Client: The target is the PpiC domain of a probable parvulin-type peptidyl-prolyl cis-trans isomerase from Bordetella pertussis.

Target sequence: KMEYKVRHILVEDEKTANDLLAQVKSNKNKFDDLAKKNSKDPGSAERGGDLGWAPATNYVQPFAEAVTKLKKGQLVDKPVQTQFGWHVIQVDD

Starting antibody Fv: VH: EVQLVQSGAEVKKPGESLKISCKGSGYTSGLYVDAWVRQMPGKGLEWMGMILPSINNIRYSPSFQGQVTISADKSITTAYLQWSSLKASDTAMYYCARFNPLLPMQDLYWGQGTLVTVSS VL: DIVMTQTPLSSPVTLGQPASISCRSSQSLLWGKDNNYLSWLQQRPGQPPRLLIYKGTDRASGVPDRFSGSGAGTDFTLKISRVEAEDVGVYYCMQSYQEPYTFGGGTKVEIK

Structure prediction before any mutation:
Amino acid sequence: KMEYKVRHILVEDEKTANDLLAQVKSNKNKFDDLAKKNSKDPGSAERGGDLGWAPATNYVQPFAEAVTKLKKGQLVDKPVQTQFGWHVIQVDD
Amino acid sequence: EVQLVQSGAEVKKPGESLKISCKGSGYTSGLYVDAWVRQMPGKGLEWMGMILPSINNIRYSPSFQGQVTISADKSITTAYLQWSSLKASDTAMYYCARFNPLLPMQDLYWGQGTLVTVSS
Amino acid sequence: DIVMTQTPLSSPVTLGQPASISCRSSQSLLWGKDNNYLSWLQQRPGQPPRLLIYKGTDRASGVPDRFSGSGAGTDFTLKISRVEAEDVGVYYCMQSYQEPYTFGGGTKVEIK
Repeated sequence: KMEYKVRHILVEDEKTANDLLAQVKSNKNKFDDLAKKNSKDPGSAERGGDLGWAPATNYVQPFAEAVTKLKKGQLVDKPVQTQFGWHVIQVDD
Repeated sequence: EVQLVQSGAEVKKPGESLKISCKGSGYTSGLYVDAWVRQMPGKGLEWMGMILPSINNIRYSPSFQGQVTISADKSITTAYLQWSSLKASDTAMYYCARFNPLLPMQDLYWGQGTLVTVSS
Repeated sequence: DIVMTQTPLSSPVTLGQPASISCRSSQSLLWGKDNNYLSWLQQRPGQPPRLLIYKGTDRASGVPDRFSGSGAGTDFTLKISRVEAEDVGVYYCMQSYQEPYTFGGGTKVEIK
């Protein structure tokens, strides 16, 4: 099975997610700091959003679908909604 | 190891209020959801609702909407289930459960249960 | 709401013999090829529920290999290959495909 190294930022609303996505698109080096300051996932937020290595099928469907469409180093084009909020997602490897 | 410890058994009269708790330990950070499950005497399990404390996202099953209040204090990793006015039909065992909402239930942990008895 | 129907309601079993429990959902719980949002729980007498199986087929940590889950979509089976005395209790299927999450009615496994 293919594994992905994934990071994300979880926020409550789409507008905030879009603002953060725009900032990361302008400078991918900001992802870590933006996650630490903004993410509502406290464990990964401390690690700059890092969720580590896992197969995409370990995640819930909307998140997993987004991850499988990304290449190494690639950021989602739009925030991803799950039942618990909005995610800005990047595949690191 | 993840542990969920619930508050002790309660004996109450109809019309009284009640707030029971579920405190987590064993992992100190990460994304989690706390859920409440009812088991009426001799019956099966019913999902009452759940809370994602980090964003205070509270979700109720339709049967329980307006009947109970779910809340949390994330600073002490504790979730609560609350009634403003108990009925005899609220007599049941109440379990809390905890899971990571990004995962498909692979780590679902349960508290020991809180027995609530409501009788005149 | 997704309705979960379990059969049988009661399964008396001789020690060392197999038990088989069926769960049917009113709509598919399958995402993709093999991710079924179906869990099996065990509740021993006087105890809280315990996770046995997730994703329809995957054993949770610490669950003996005599427990196996199979099926996909709307039809799922939990099998105990050789029932032991400690397996007495009520078994529930649970879906987490959509809110509200719902349980089957339970199957009581007992030694005859």

Consultant: All structures and binding changes here are computational predictions, not measurements.

Client: Numbering sequentially along each chain, the first step is heavy-chain Gly30Lys in CDR-H1. The glycine only grazes target Asp41, Pro42 and Gly43. What happens?

Consultant: Predicted affinity is about the same, so the starting design remains the running best. The lysine lies against target Pro42 and Gly43 and forms a salt bridge with Glu46. Desolvating and ordering such a flexible side chain may cancel the benefit.

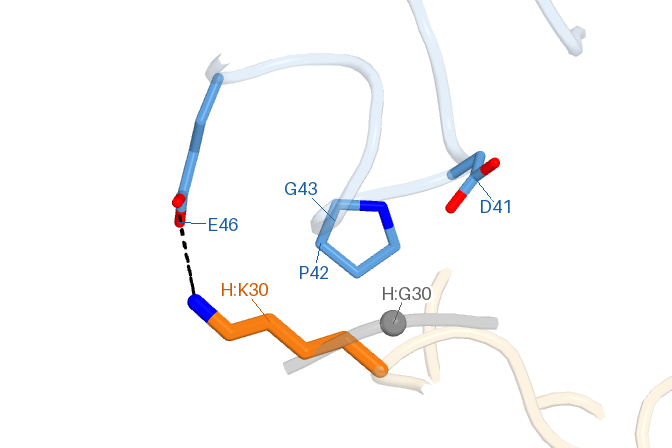
Heavy-chain Gly30Lys, with the old residue gray, the new one orange, and target Asp41, Pro42, Gly43 and Glu46 blue. Dashes in these pictures mark polar contacts in a single prediction; some don't hold up in repeat predictions, and the text doesn't count them.

Client: What about heavy-chain Pro104Leu in CDR-H3? The proline just brushes target Thr57 and Asn58.

Consultant: That is a predicted gain, and it becomes the running best. Leucine reaches target Tyr59 and Val60, and covering this hydrophobic patch probably helps. Nearby, heavy-chain Leu102 trades target Leu51 for His87, while light-chain Trp31 loses its packing against target Ala64 and Glu65.

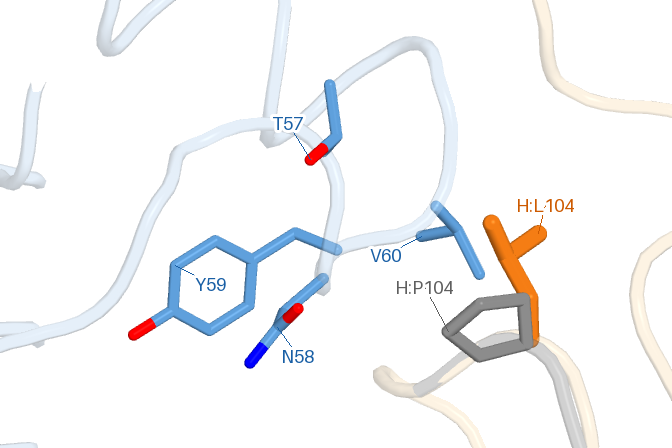
Heavy-chain Pro104Leu beside target Thr57, Asn58, Tyr59 and Val60.

Client: Next door, heavy-chain Leu103 rests on target Tyr59. How does Leu103Asn fare?

Consultant: It is expected to reduce affinity, so leucine stays. The variant cannot be placed reliably on the target, but a polar amide is plausibly a poorer partner for the aromatic ring.

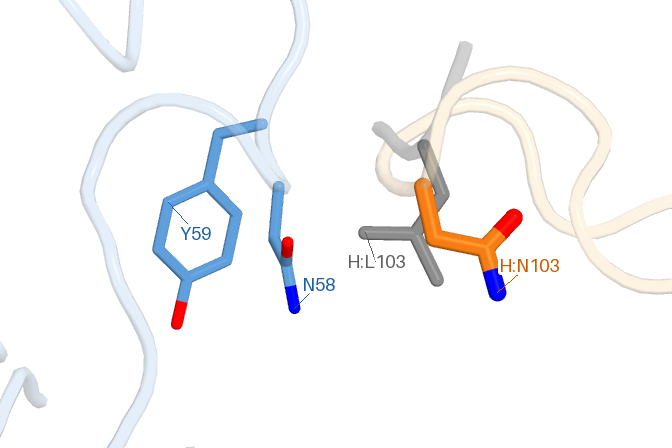
Heavy-chain Leu103Asn with target Asn58 and Tyr59.

Client: And heavy-chain Val33Trp in CDR-H1, where valine contacts target Phe84?

Consultant: A large predicted loss, and valine is kept. No dependable binding geometry emerges. Heavy-chain Met50, Leu52 and Pro101 already surround that phenylalanine, so there may be no room for an indole.

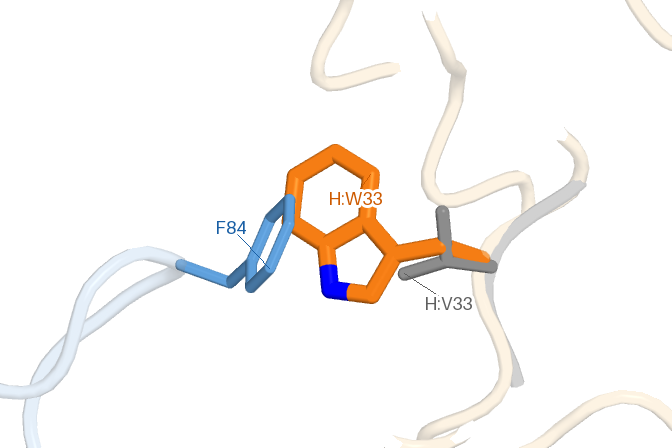
Heavy-chain Val33Trp, overlaid on the earlier design's pose, near target Phe84.

Client: Take heavy-chain Arg59Glu with light-chain Tyr37Arg. The CDR-H2 arginine leans on target Phe84, and the CDR-L1 tyrosine hydrogen-bonds to the backbone of target Gln61.

Consultant: The pair is far inferior by the score and is dropped. Its docking is uncertain. Both replacements alter charge at existing contacts, and either or both could be responsible.

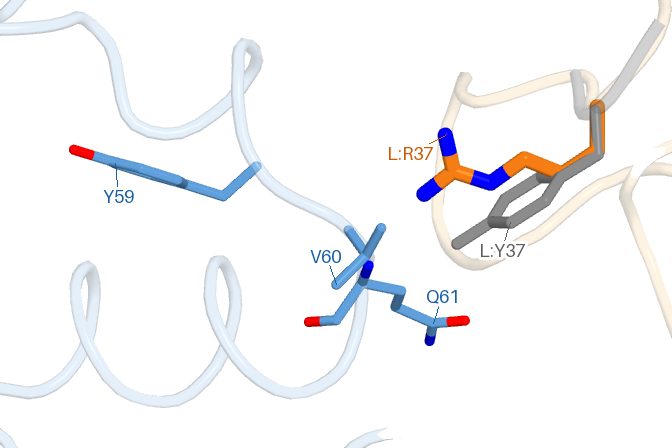
Light-chain Tyr37Arg, overlaid on the earlier design's pose, near target Tyr59, Val60 and Gln61.

Client: This step combines heavy-chain Ser29Lys/Gly30Lys/Ile55Leu with light-chain Trp31Asp. The serine and glycine skim the target loop around Gly43, the CDR-H2 isoleucine meets target Glu12 and Lys40, and the CDR-L1 tryptophan lies on target Gln61.

Consultant: Together they are expected to enhance affinity, and all four enter the running best. Heavy-chain Lys29 makes a salt bridge with target Glu46 and a backbone hydrogen bond with Gly43, while heavy-chain Lys30 hardly engages. Heavy-chain Leu55 keeps the isoleucine's partners and adds target Leu10, Val11 and Phe84. Light-chain Asp31 still meets target Gln61. Charge pairing and broader hydrophobic packing could both contribute, but no single replacement can be credited.

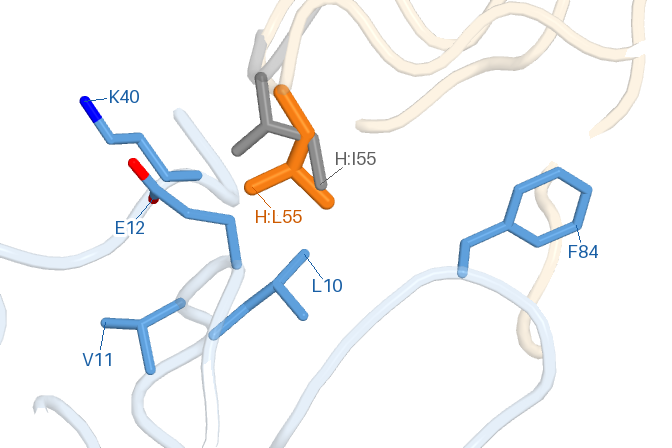
Heavy-chain Ile55Leu among target Leu10, Val11, Glu12, Lys40 and Phe84.

Client: What does light-chain Thr57Ser do? That CDR-L2 threonine has no persistent target contact.

Consultant: It is level by the score and is not adopted. Serine makes no steady contact either, so the missing methyl probably matters little.

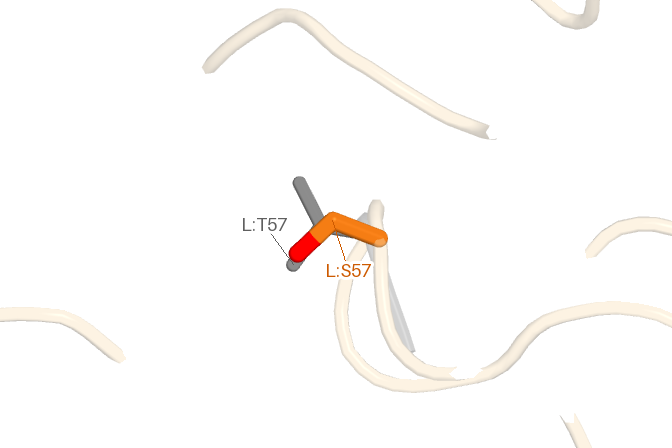
Light-chain Thr57Ser, with no target residue near enough to show.

Client: Now heavy-chain Ser54Val/Leu55Ala/Leu104Pro/Gln106Lys. The serine hydrogen-bonds to the backbone of target Lys40, the leucines cover the target patches around Leu10 and Tyr59, respectively, and the glutamine grazes target Asn58.

Consultant: Predicted affinity falls sharply, leaving the running best unchanged. There is no trustworthy pose to inspect. Removing a hydroxyl and shortening two packing side chains could all hurt, though their effects cannot be separated.

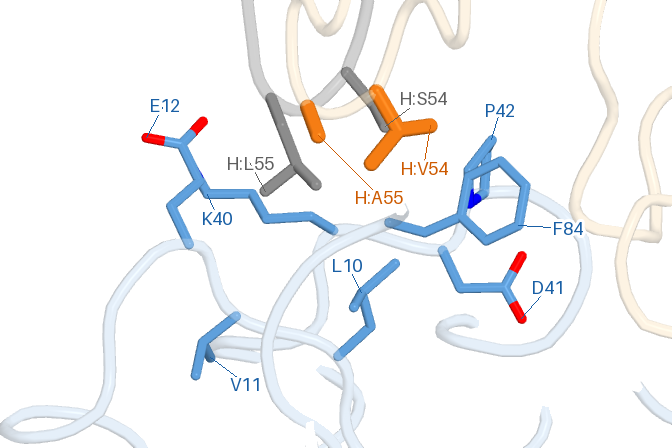
Heavy-chain Ser54Val/Leu55Ala near target Leu10, Glu12, Lys40 and Phe84.

Client: How about heavy-chain Arg59Ser alone? In the running best, the arginine hydrogen-bonds to the backbone of target Gln83.

Consultant: Arginine stays, because this is a large predicted loss. Serine makes no lasting contact with the target. The site seems to need a long hydrogen-bond donor, which the earlier glutamate also fails to supply.

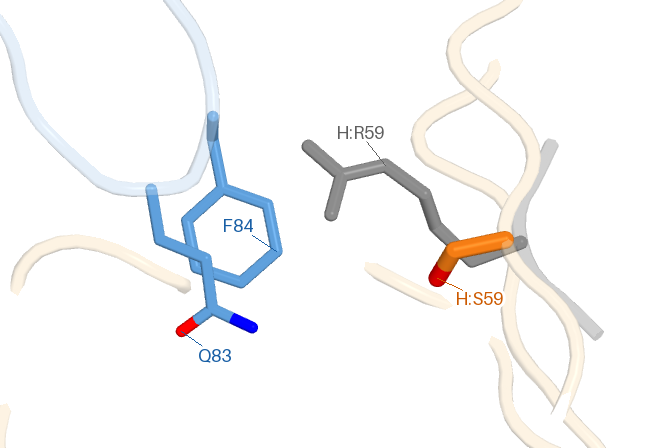
Heavy-chain Arg59Ser beside target Gln83 and Phe84.

Client: And heavy-chain Leu55Tyr/Leu103Tyr? The first leucine sits among target Leu10, Val11, Glu12, Lys40 and Phe84, and the second against target Tyr59.

Consultant: The pair is expected to reduce affinity greatly and is set aside. The complex has no well-defined arrangement. A bulky, rigid ring may fit poorly where leucine sits, but this step cannot say at which position.

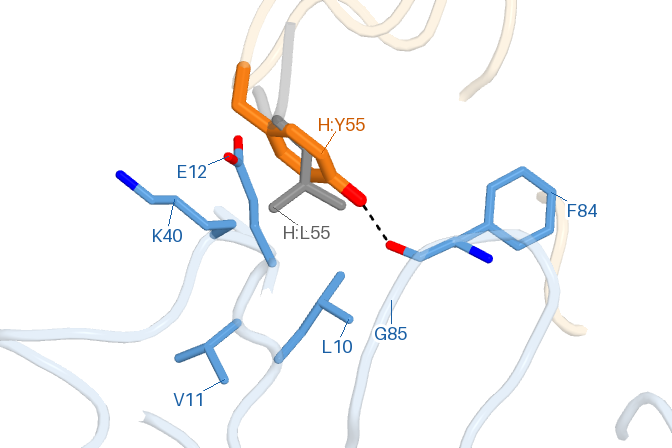
Heavy-chain Leu55Tyr with target Leu10, Val11, Glu12, Lys40, Phe84 and Gly85.

Client: Light-chain Asp31 touches target Gln61. What comes of Asp31Tyr?

Consultant: There is no appreciable predicted change, so aspartate remains. Tyrosine touches target Gln61 and Pro62, while heavy-chain Leu55 loses target Val11 and CDR-H3 picks up target Asn58 and Phe63. These shifts may offset one another.

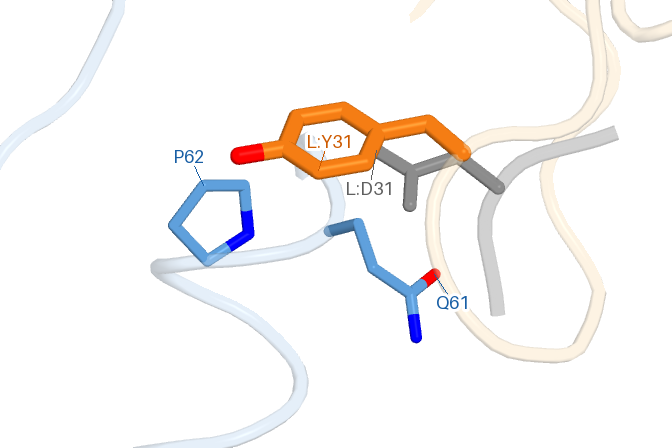
Light-chain Asp31Tyr beside target Gln61 and Pro62.

Client: Consider light-chain Lys33Val/Thr57Ser, in CDR-L1 and CDR-L2. Neither old residue holds a steady contact with the target.

Consultant: This is far superior by the score, and both join the running best. Light-chain Val33 settles against Ala64 on a target helix. Light-chain Gly32 gains a hydrogen bond to target Gln61, and light-chain Asn35 one to the backbone of target Thr57. The serine still has no steady contact and is neutral alone, so valine is the likely cause. Its compact, nonpolar side chain suits alanine and may help seat the loop.

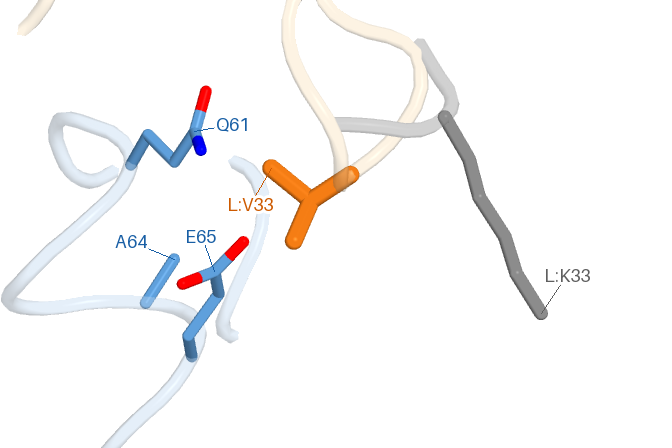
Light-chain Lys33Val near target Gln61, Ala64 and Glu65.

Client: What does light-chain Asp31Tyr do on this background? The aspartate still lies against target Gln61.

Consultant: Here it gives a large predicted loss and is rejected. Tyrosine again reaches target Gln61 and Pro62, but light-chain Gly32 loses its hydrogen bond, and heavy-chain Leu55 and Asn57 come away from target Phe84. The newly seated loop may no longer accommodate the ring, so a neutral result need not survive a neighbor's replacement.

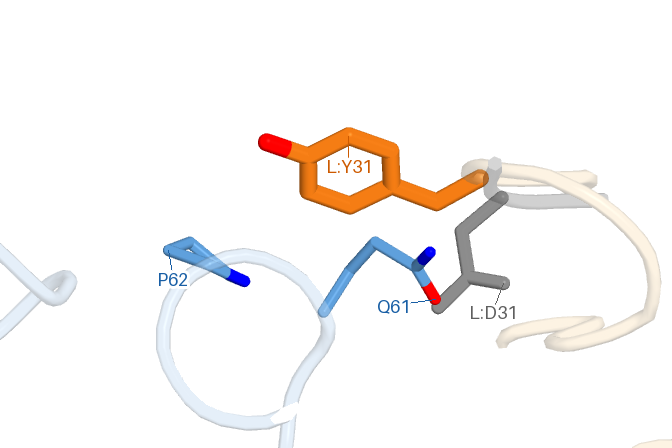
Light-chain Asp31Tyr with target Gln61 and Pro62.

Client: Next is heavy-chain Leu104Ile, where leucine covers target Tyr59 and Val60.

Consultant: Isoleucine brings a predicted gain and is carried forward. It keeps the same partners, while heavy-chain Leu102 adds target Phe63 and heavy-chain Leu103 adds target Asn58. Branching closer to the backbone may hold CDR-H3 in a better-fitting shape.

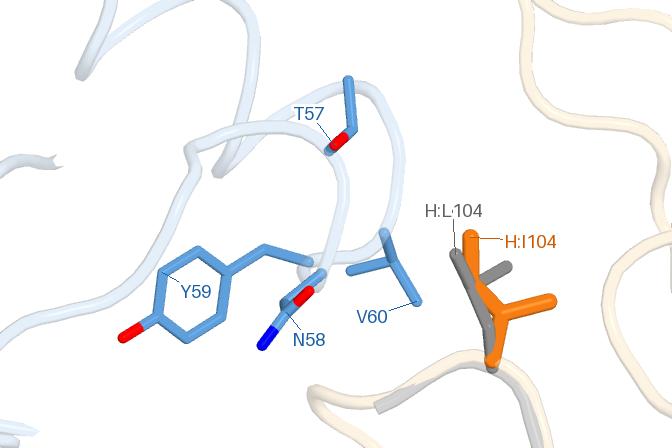
Heavy-chain Leu104Ile near target Thr57, Asn58, Tyr59 and Val60.

Client: And heavy-chain Ile104Pro, putting the original residue where isoleucine meets target Tyr59 and Val60?

Consultant: It is markedly inferior by the score, so isoleucine stays. Proline now touches both residues too, but heavy-chain Leu102 loses target His87 and heavy-chain Leu103 loses target Asn58. This suggests that the position matters partly through how it supports its neighbors.

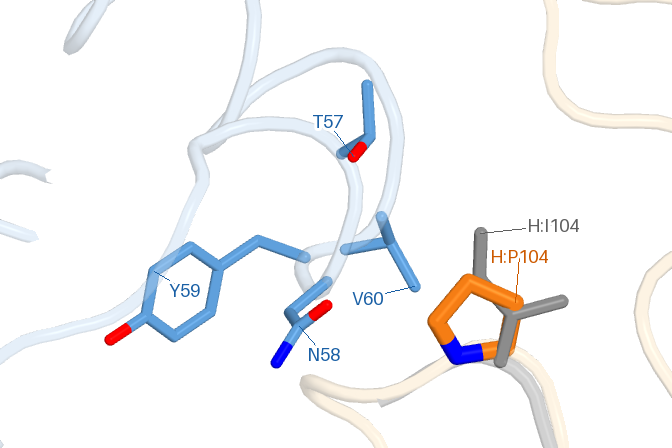
Heavy-chain Ile104Pro near target Thr57, Asn58, Tyr59 and Val60.

Client: What about heavy-chain Val33Trp/Leu103Asn with light-chain Asp31Ala/Glu99Gln? On the target, the valine contacts Phe84, the leucine Asn58 and Tyr59, and the aspartate Gln61, while the CDR-L3 glutamate hydrogen-bonds to Gln83.

Consultant: A steep predicted loss rules the set out, and its contacts cannot be assigned with confidence. Each heavy-chain replacement is unfavorable alone in earlier steps, which may be explanation enough. The light-chain pair cannot be judged separately.

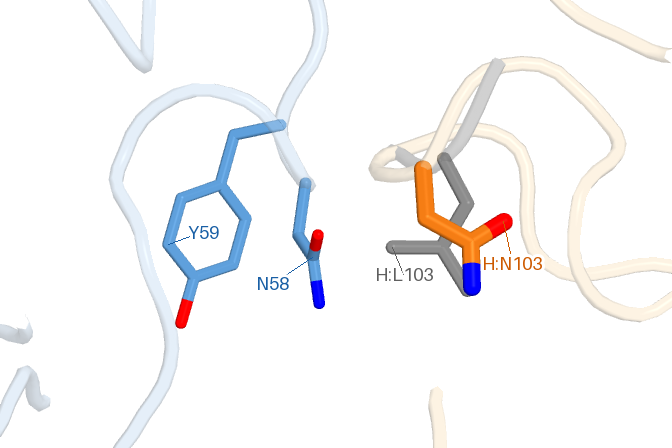
Heavy-chain Leu103Asn beside target Asn58 and Tyr59.

Client: Take heavy-chain Leu102Val/Leu103Tyr with light-chain Asp31Thr/Val33Ile. The first leucine touches target Phe63 and His87 and shares a backbone hydrogen bond with Val60. The second meets target Asn58 and Tyr59, the aspartate target Gln61, and the valine target Ala64.

Consultant: The combination is expected to reduce affinity substantially, and the running best stands. Most contacts persist and some appear, including light-chain Ile33 against target Thr57. However, the shorter heavy-chain Val102 misses target His87, and light-chain Gly32 loses its bond to target Gln61. These may contribute, though the contacts do not clearly explain so large a drop.

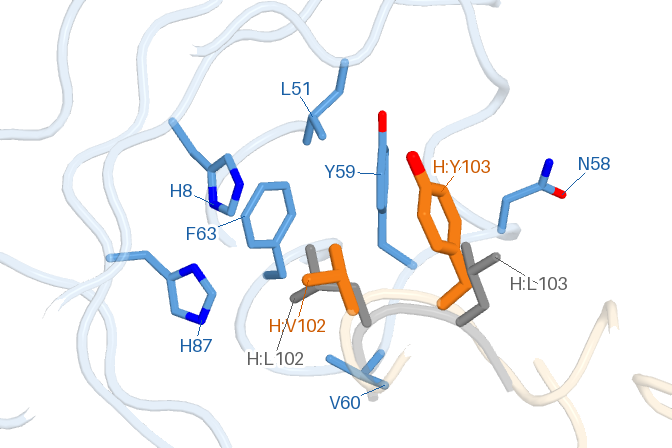
Heavy-chain Leu102Val/Leu103Tyr among target Asn58, Tyr59, Val60, Phe63 and His87.

Client: And heavy-chain Leu103Ile/Ile104Tyr with light-chain Asp31Arg/Tyr101Val? The heavy-chain pair spans target Asn58 to Val60, the aspartate meets target Gln61, and the CDR-L3 tyrosine hydrogen-bonds to target Gln83.

Consultant: By the score it is far inferior, and nothing is kept. Heavy-chain Tyr104 adds a hydrogen bond to the backbone of target Gln61, but heavy-chain Ile103 misses target Tyr59. Light-chain Arg31 scarcely reaches the target, light-chain Val101 has no stable contact, and light-chain Gly32 and Asn35 lose their earlier hydrogen bonds. The combined losses probably outweigh the additions.

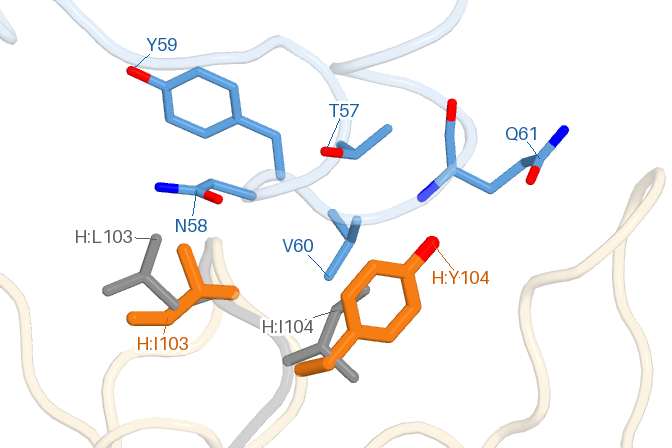
Heavy-chain Leu103Ile/Ile104Tyr along target Thr57 to Gln61.

Client: Which design is best overall?

Consultant: It carries heavy-chain Ser29Lys/Gly30Lys/Ile55Leu/Pro104Ile and light-chain Trp31Asp/Lys33Val/Thr57Ser. It shows a large predicted gain over the start, with a confidently modelled interface.

Its sequence: VH: EVQLVQSGAEVKKPGESLKISCKGSGYTKKLYVDAWVRQMPGKGLEWMGMILPSLNNIRYSPSFQGQVTISADKSITTAYLQWSSLKASDTAMYYCARFNPLLIMQDLYWGQGTLVTVSS VL: DIVMTQTPLSSPVTLGQPASISCRSSQSLLDGVDNNYLSWLQQRPGQPPRLLIYKGSDRASGVPDRFSGSGAGTDFTLKISRVEAEDVGVYYCMQSYQEPYTFGGGTKVEIK

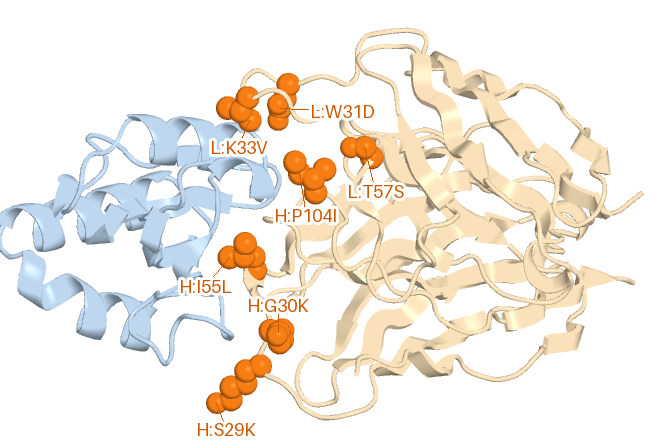
The whole final complex, with the target pale blue, the binder pale orange, and side chains that differ from the start as orange spheres.

Client: So what does this target want from a binder?

Consultant: The predictions favor closely fitted aliphatic side chains in two regions. Heavy-chain Leu102, Leu103 and Ile104 cover target Asn58 to Val60, Phe63 and His87, with light-chain Val33 alongside on target Ala64. Heavy-chain Val33, Met50, Leu52, Leu55 and Pro101 enclose target Phe84.

They also favor polar anchors around those regions, especially a long donor, heavy-chain Arg59, for the backbone of target Gln83. Light-chain Glu99 and Tyr101 bond to that same glutamine, light-chain Gly32, Asn35 and Tyr37 hold target Thr57 and Gln61, and heavy-chain Lys29 pairs with target Glu46, although their individual worth is untested.

The predictions argue against great bulk at heavy-chain position 33, a short side chain at 59, a small polar one at 103 and proline at 104. Tyrosine at light-chain position 31 is also disfavored once light-chain Val33 is present. Extra contacts alone are a poor guide, since the favored replacements add packing while leaving most of the surrounding interface intact.